Client: My target is a bacterial WYL domain-containing protein. What is its binding site like?

Consultant: Mostly helical, with aromatic and charged side chains side by side, bordered by loops and a strand.

Client: Here is the target: MVHLKVRFNRRAAFRVYDELNTNITEDEDGNLYTEIEIPNDYNLYNYVFFFGDLVEVLEPEEIRIKIKKMINKIAQKYIT

And the starting design, a 69-residue minibinder: GISLRELRRRAKAYGADSDEFADLFRRFRAWLRERGRDYRSMSADQLEALAQESPEGRAFLREWAEILQ

Predicted complex (target, then binder):
Amino acid sequence: MVHLKVRFNRRAAFRVYDELNTNITEDEDGNLYTEIEIPNDYNLYNYVFFFGDLVEVLEPEEIRIKIKKMINKIAQKYIT
Amino acid sequence: GISLRELRRRAKAYGADSDEFADLFRRFRAWLRERGRDYRSMSADQLEALAQESPEGRAFLREWAEILQ
């Protein structure tokens, strides 16, 4: 299990409020902050990638680094 | 018309990530809070019943349906 701190864009608010049971705080711009306990396996990355650019993992750093590496590898598939 | 349960299903399936829908949903949550309610503590049936009680609530449901086609 890893403990994620995440920020969601306001455009993700419906799914966040409809699907998560975690404590959620909002900033003045409508960004949503919450913390998620999730196994560090491919389901974590599927969850993050489902939201696309609407989610950012803020912590832990090791997960941010892995997401960055995955994004770079994905981007290489679309360079012609 | 179309039920809130179905509107939620459609929003989850294909329609909830626009600025227009984000604004609607923020206003809907604010409207609930003004009535001492919380979106996450209410079932779809409870939300539907509350919304159908007033012109404002019914207007939210119509806007929801319009945005989601």
């Amino acid at each position: 299990m890893v403990h994620l701190k995440v920020r969601f864009n306001r455009r993700a608010a419906f799914r966040v409020y409809d699907e998560l049971n975690t404590n959620i705080t909002e900033d003045e711009d409508g960004n949503l902050y919450t913390e998620i306990e999730i196994p560090n396996d491919y389901n974590l990355y599927n969850y993050v990638f489902f939201f696309g650019d609407l989610v950012e993992v803020l912590e832990p750093e090791e997960i941010r680094i892995k997401i960055k590496k995955m994004i770079n590898k994905i981007a290489q598939k679309y360079i012609t | 018309g179309i039920s809130l349960r179905e509107l939620r299903r459609r929003a989850k399936a294909y329609g909830a990530d626009s600025d227009e829908f984000a604004d609607l949903f923020r206003r809907f949550r604010a409207w609930l809070r003004e009535r001492g309610r919380d979106y996450r503590s209410m079932s779809a049936d409870q939300l539907e019943a509350l919304a159908q009680e007033s012109p404002e609530g019914r207007a939210f449901l119509r806007e929801w349906a319009e945005i989601l086609q």

Consultant: All structures and outcomes here are computed, not measured. The binder's first two helices gather around target Phe14, while a later loop reaches target Tyr17. Each variant is compared with the working design, the best so far.

Client: What about asparagine in place of Gly15 and glutamate in place of Asp19?

Consultant: The pair is predicted to boost binding and becomes the working design. Loop residue Asn15 gains a hydrogen bond to target Arg15. In helix 2, Glu19 keeps the salt bridge to target Arg10, while binder Asp17 takes over the one to Arg11 and touches Leu54. Either mutation could be responsible.

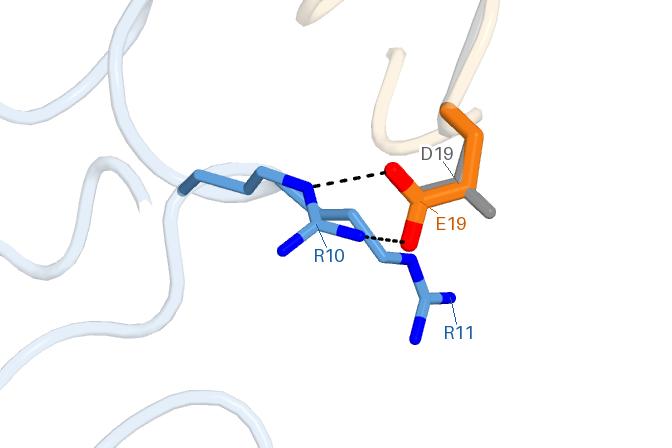
Glutamate in place of Asp19 beside target Arg10 and Arg11, with the old side chain gray, the new orange and target residues blue. Each close-up shows one of several predicted models, with close polar atoms joined by dashes; the text counts only contacts that most of the models share.

Client: Lysine in place of Arg8, threonine in place of Asp17 and leucine in place of Met42?

Consultant: This is superior by the score, so all three carry forward. In helix 1, Lys8 preserves the contact with target Phe14 and the salt bridge to Asp18. Thr17 gives up the bridge to target Arg11 but keeps its backbone hydrogen bond, Asn15 loses its bond, and loop residue Leu42 makes no lasting contact. Binder Lys12 newly rests against target Arg15, but the gain has no clear explanation.

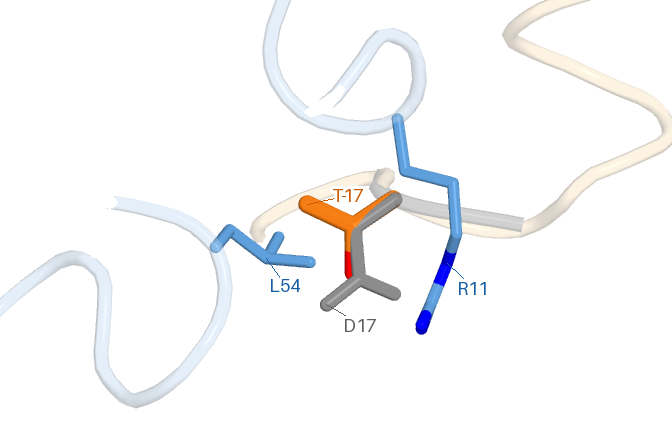
Threonine in place of Asp17, with target Arg11 and Leu54.

Client: Histidine in place of Phe21, Arg29 and Tyr39?

Consultant: That is computed to be strongly unfavorable, with no reliable placement of the binder. The original side chains meet target Phe14, Tyr17, Asp18 and Glu26; smaller, mostly neutral histidines probably cannot cover them all.

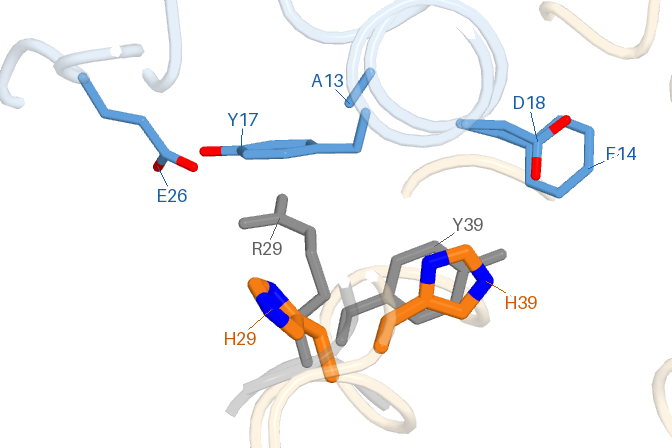
Histidine in place of Tyr39 and Arg29, with target Ala13, Phe14, Tyr17, Asp18 and Glu26.

Client: Arginine in place of Lys12, tryptophan in place of Phe21 and tyrosine in place of Phe25?

Consultant: Expect this to hurt badly. Both helix 2 rings keep their partners, but Arg12 in helix 1 loses lysine's close fit and its bridge to target Glu19. Binder Tyr39 also disengages, perhaps because the added bulk shifts the binder.

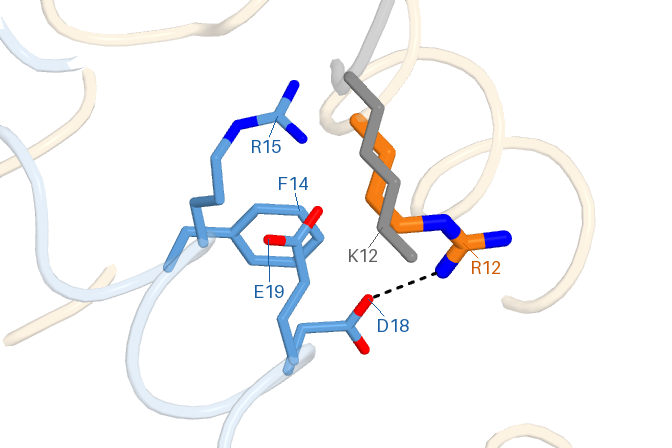
Arginine in place of Lys12, with target Phe14, Arg15, Asp18 and Glu19.

Client: Proline in place of Ala11, asparagine in place of Arg29 and glutamine in place of Arg40?

Consultant: Predicted binding diminishes sharply, and the docking is uncertain. Proline may distort helix 1 where it meets target Phe14, and both arginines flanking target Tyr17 are gone.

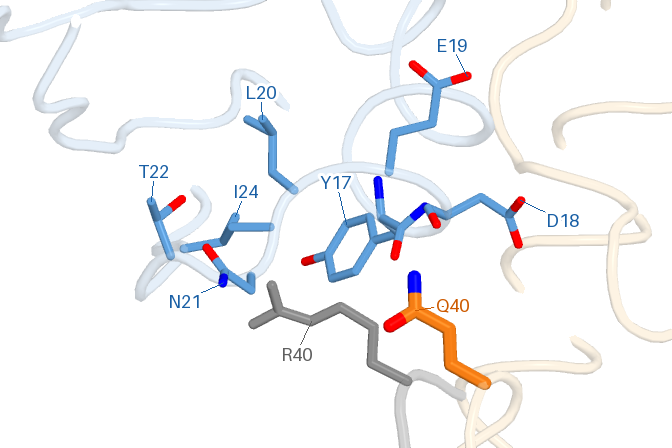
Glutamine in place of Arg40, laid onto the earlier design's pose, with target Tyr17 through Thr22 and Ile24.

Client: Tyrosine in place of both Thr17 and Arg29?

Consultant: Far inferior by the score. The new loop tyrosine touches target Leu54 but loses the backbone bond to Arg11. Tyr29 still meets target Tyr17 but cannot form a salt bridge with Glu26; binder Arg26 does so instead, apparently without compensating.

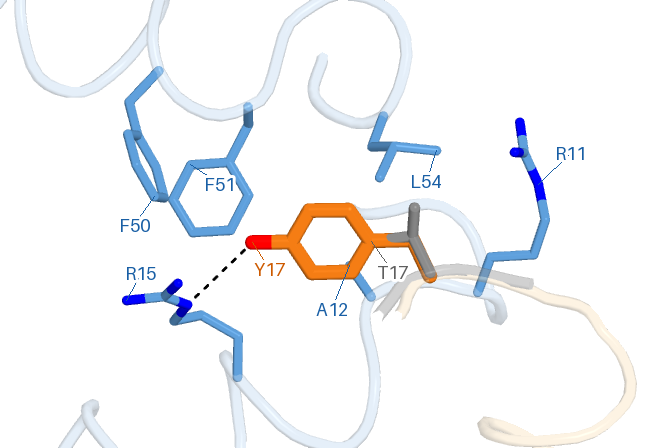
Tyrosine in place of Thr17, with target Arg11, Ala12, Arg15, Phe50, Phe51 and Leu54.

Client: Aspartate in place of Glu19, methionine in place of Phe21 and histidine in place of Phe25?

Consultant: The computed effect is about neutral, so the working design stays. Asp19 bridges target Arg10 and Arg11, Met21 still meets Phe14, and His25 keeps Phe14 and Tyr17 but loses Ala13. Gains and losses may cancel.

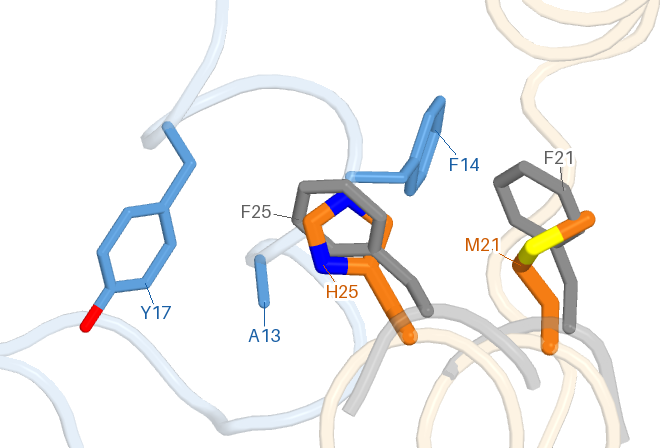
Histidine in place of Phe25 and methionine in place of Phe21, with target Ala13, Phe14 and Tyr17.

Client: Aspartate in place of Ala16, glutamine in place of Thr17 and phenylalanine in place of Arg40?

Consultant: These loop mutations are expected to hurt greatly, and no trustworthy arrangement emerges. Arg40 hydrogen-bonds to the backbone of target Leu20 and Thr22, which phenylalanine's side chain cannot do. The mutations near target Arg11 may contribute too.

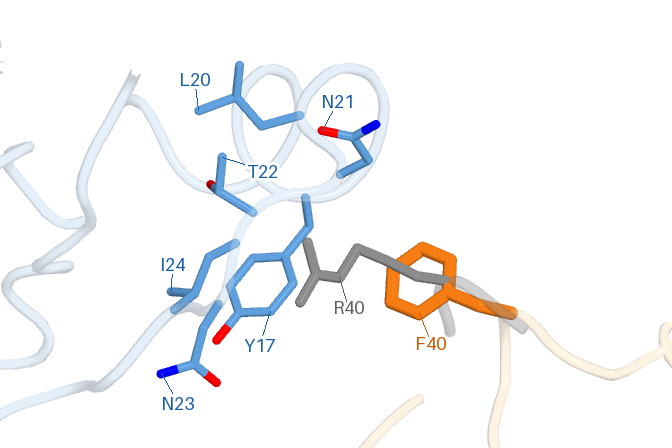
Phenylalanine in place of Arg40, laid onto the earlier design's pose, with target Tyr17 and Leu20 through Ile24.

Client: Asparagine in place of Lys8 and histidine in place of Arg29?

Consultant: This variant is computed to be very unfavorable. Contacts with target Phe14 and Tyr17 survive, but the salt bridges to Asp18 and Glu26 vanish, suggesting that contact without charge is not enough.

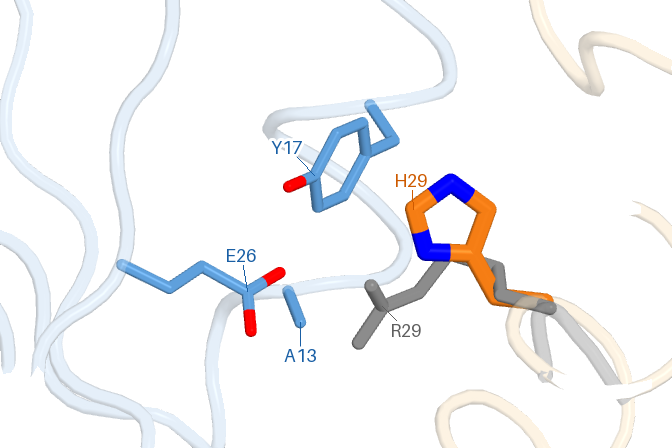
Histidine in place of Arg29, with target Ala13, Tyr17 and Glu26.

Client: Arginine in place of Lys12, glutamate in place of Ala22 and glutamine in place of Arg29?

Consultant: By the score, it is much inferior. Arg12 again misses target Glu19, and Gln29 forfeits the bridge to target Glu26. In helix 2, Glu22 leans on target Arg11, but binder Glu19 leaves Arg10 for Arg11.

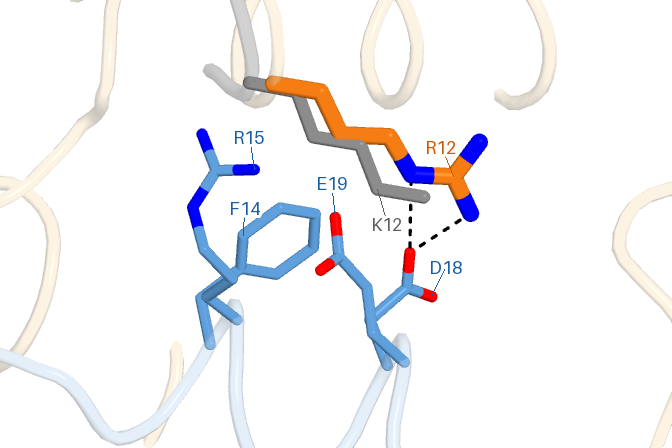
Arginine in place of Lys12, with target Phe14, Arg15, Asp18 and Glu19.

Client: Aspartate in place of Ser18 and methionine in place of Phe25?

Consultant: These are predicted to diminish binding greatly. Loop position 18 only grazes target Arg11 either way. Met25 retains target Phe14 but loses Ala13 and Tyr17, and binder Trp64 leaves Phe14, so the missing ring is the likelier cause.

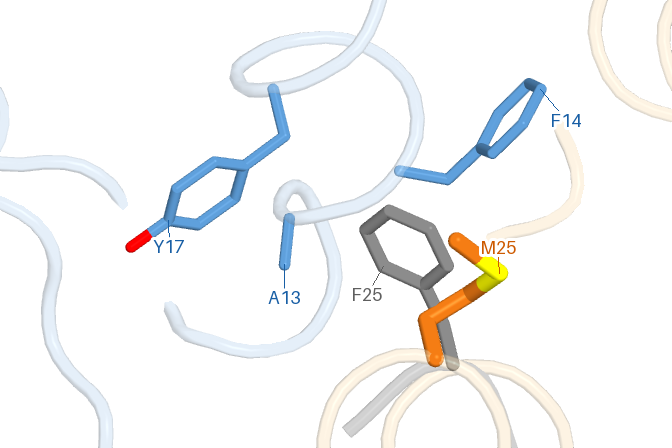
Methionine in place of Phe25, with target Ala13, Phe14 and Tyr17.

Client: Alanine in place of Lys12 and arginine in place of Ala22?

Consultant: The combination is computed to be highly unfavorable, leaving the binder's position unresolved. Alanine cannot bridge to target Asp18 and Glu19, and Arg22 may be repelled by target Arg10 and Arg11.

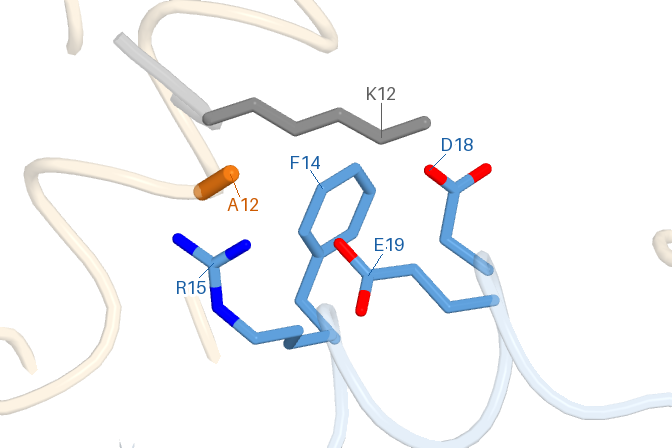
Alanine in place of Lys12, with target Phe14, Arg15, Asp18 and Glu19.

Client: Arginine in place of Lys8, alanine in place of Phe25 and glutamine in place of Arg40?

Consultant: That is expected to hurt considerably. Arg8 and Gln40 keep their predecessors' contacts, whereas Ala25 only brushes target Phe14. The gap left by the ring is the main suspect, though losing Arg40's charge could matter.

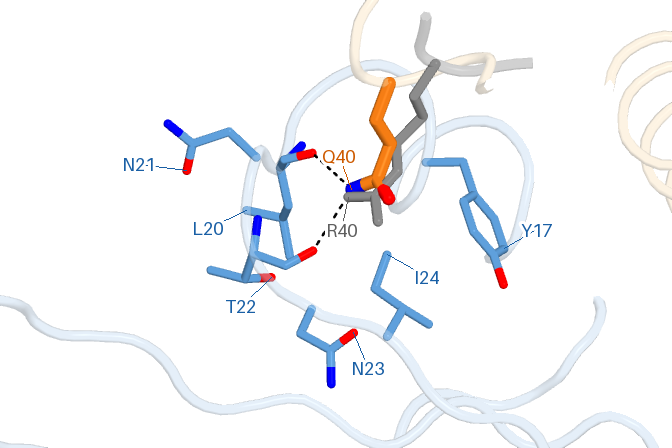
Glutamine in place of Arg40, with target Tyr17 and Leu20 through Ile24.

Client: Leucine in place of Arg29 and tryptophan in place of Tyr39?

Consultant: A large drop in binding is predicted. Both still touch target Tyr17, but Leu29 loses the bridge to Glu26, and Trp39 trades the hydrogen bond to Asp18 for contact with Phe14. Binder Lys8 and Lys12 leave that ring, possibly crowded out.

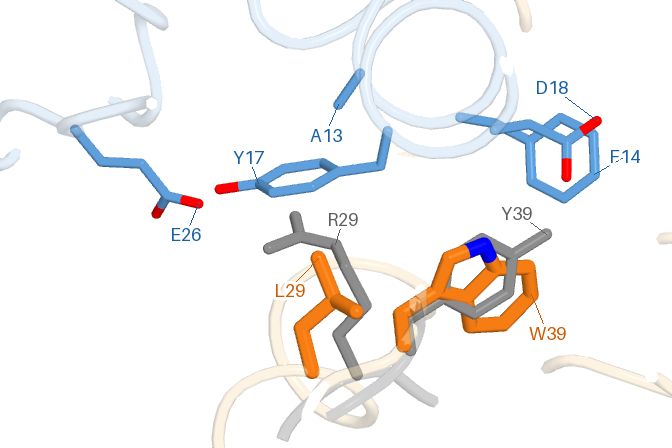
Tryptophan in place of Tyr39 and leucine in place of Arg29, with target Ala13, Phe14, Tyr17, Asp18 and Glu26.

Client: Glutamine in place of Tyr14, leucine in place of Arg26 and alanine in place of Glu34?

Consultant: This is expected to help and becomes the working design. Gln14 in helix 1 and Ala34 in helix 2 make no lasting target contact. Leu26, also in helix 2, settles against target Arg10 and Ala13, where arginine had no steady partner. That nonpolar contact plausibly explains the gain, though it is not isolated.

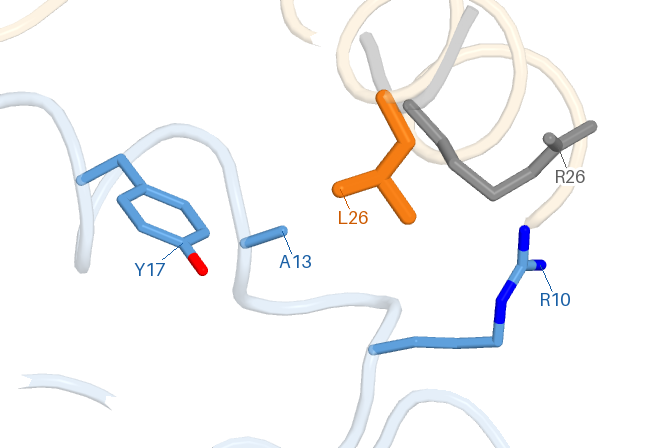
Leucine in place of Arg26, with target Arg10, Ala13 and Tyr17.

Client: Glutamate in place of Lys8, alanine in place of Lys12 and lysine in place of Arg40?

Consultant: It is markedly inferior by the score. Helix 1 loses its bridges to target Asp18 and Glu19, and Glu8 may repel them. Lys40 lacks arginine's hydrogen bonds to the target backbone, and binder Leu26 loses its contacts.

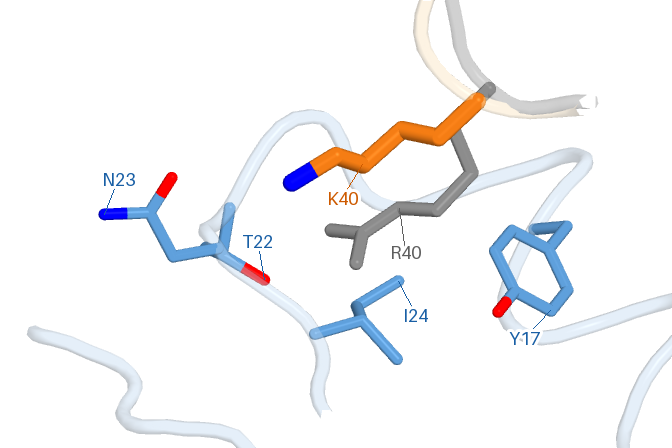
Lysine in place of Arg40, the old binder laid onto the new pose, with target Tyr17, Thr22, Asn23 and Ile24.

Client: Which design comes out best?

Consultant: The one that adds Gln14, Leu26 and Ala34 to the earlier Lys8, Asn15, Thr17, Glu19 and Leu42. It is far superior to the start by the score, with a confidently predicted interface.

Its sequence is: GISLRELKRRAKAQNATSEEFADLFLRFRAWLRARGRDYRSLSADQLEALAQESPEGRAFLREWAEILQ

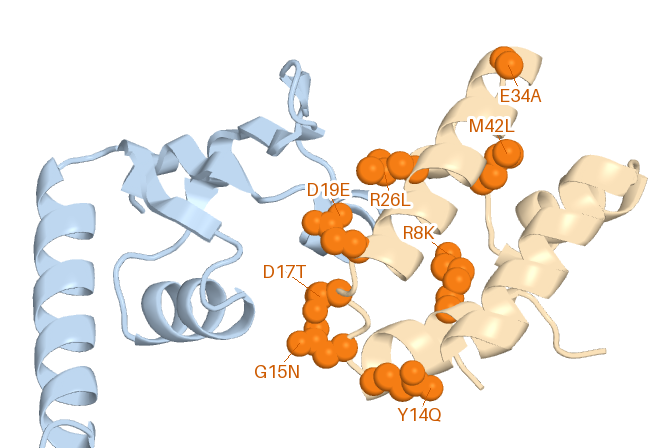
The whole final complex, target pale blue and binder pale orange, with side chains that differ from the start as orange spheres.

Client: So what does this target want?

Consultant: The predictions favor nonpolar cover for target Phe14, supplied by binder Ala11, Phe21, Phe25 and Trp64, with a ring at 25 that also reaches target Tyr17 and leucine at 26 against Ala13.

Around that core, they favor complementary charges: a positive binder residue at 8 for target Asp18, lysine at 12 for Asp18 and Glu19, arginine at 29 for Glu26, and an acid at 19 for Arg10. Binder Thr17, Tyr39 and Arg40 add hydrogen bonds.

They argue against removing those charges, losing the ring at 25 or enlarging the aromatics. Even like-charge swaps at 12 and 40 appear only in much poorer variants. Since mutations come in groups, each single-position preference remains an inference.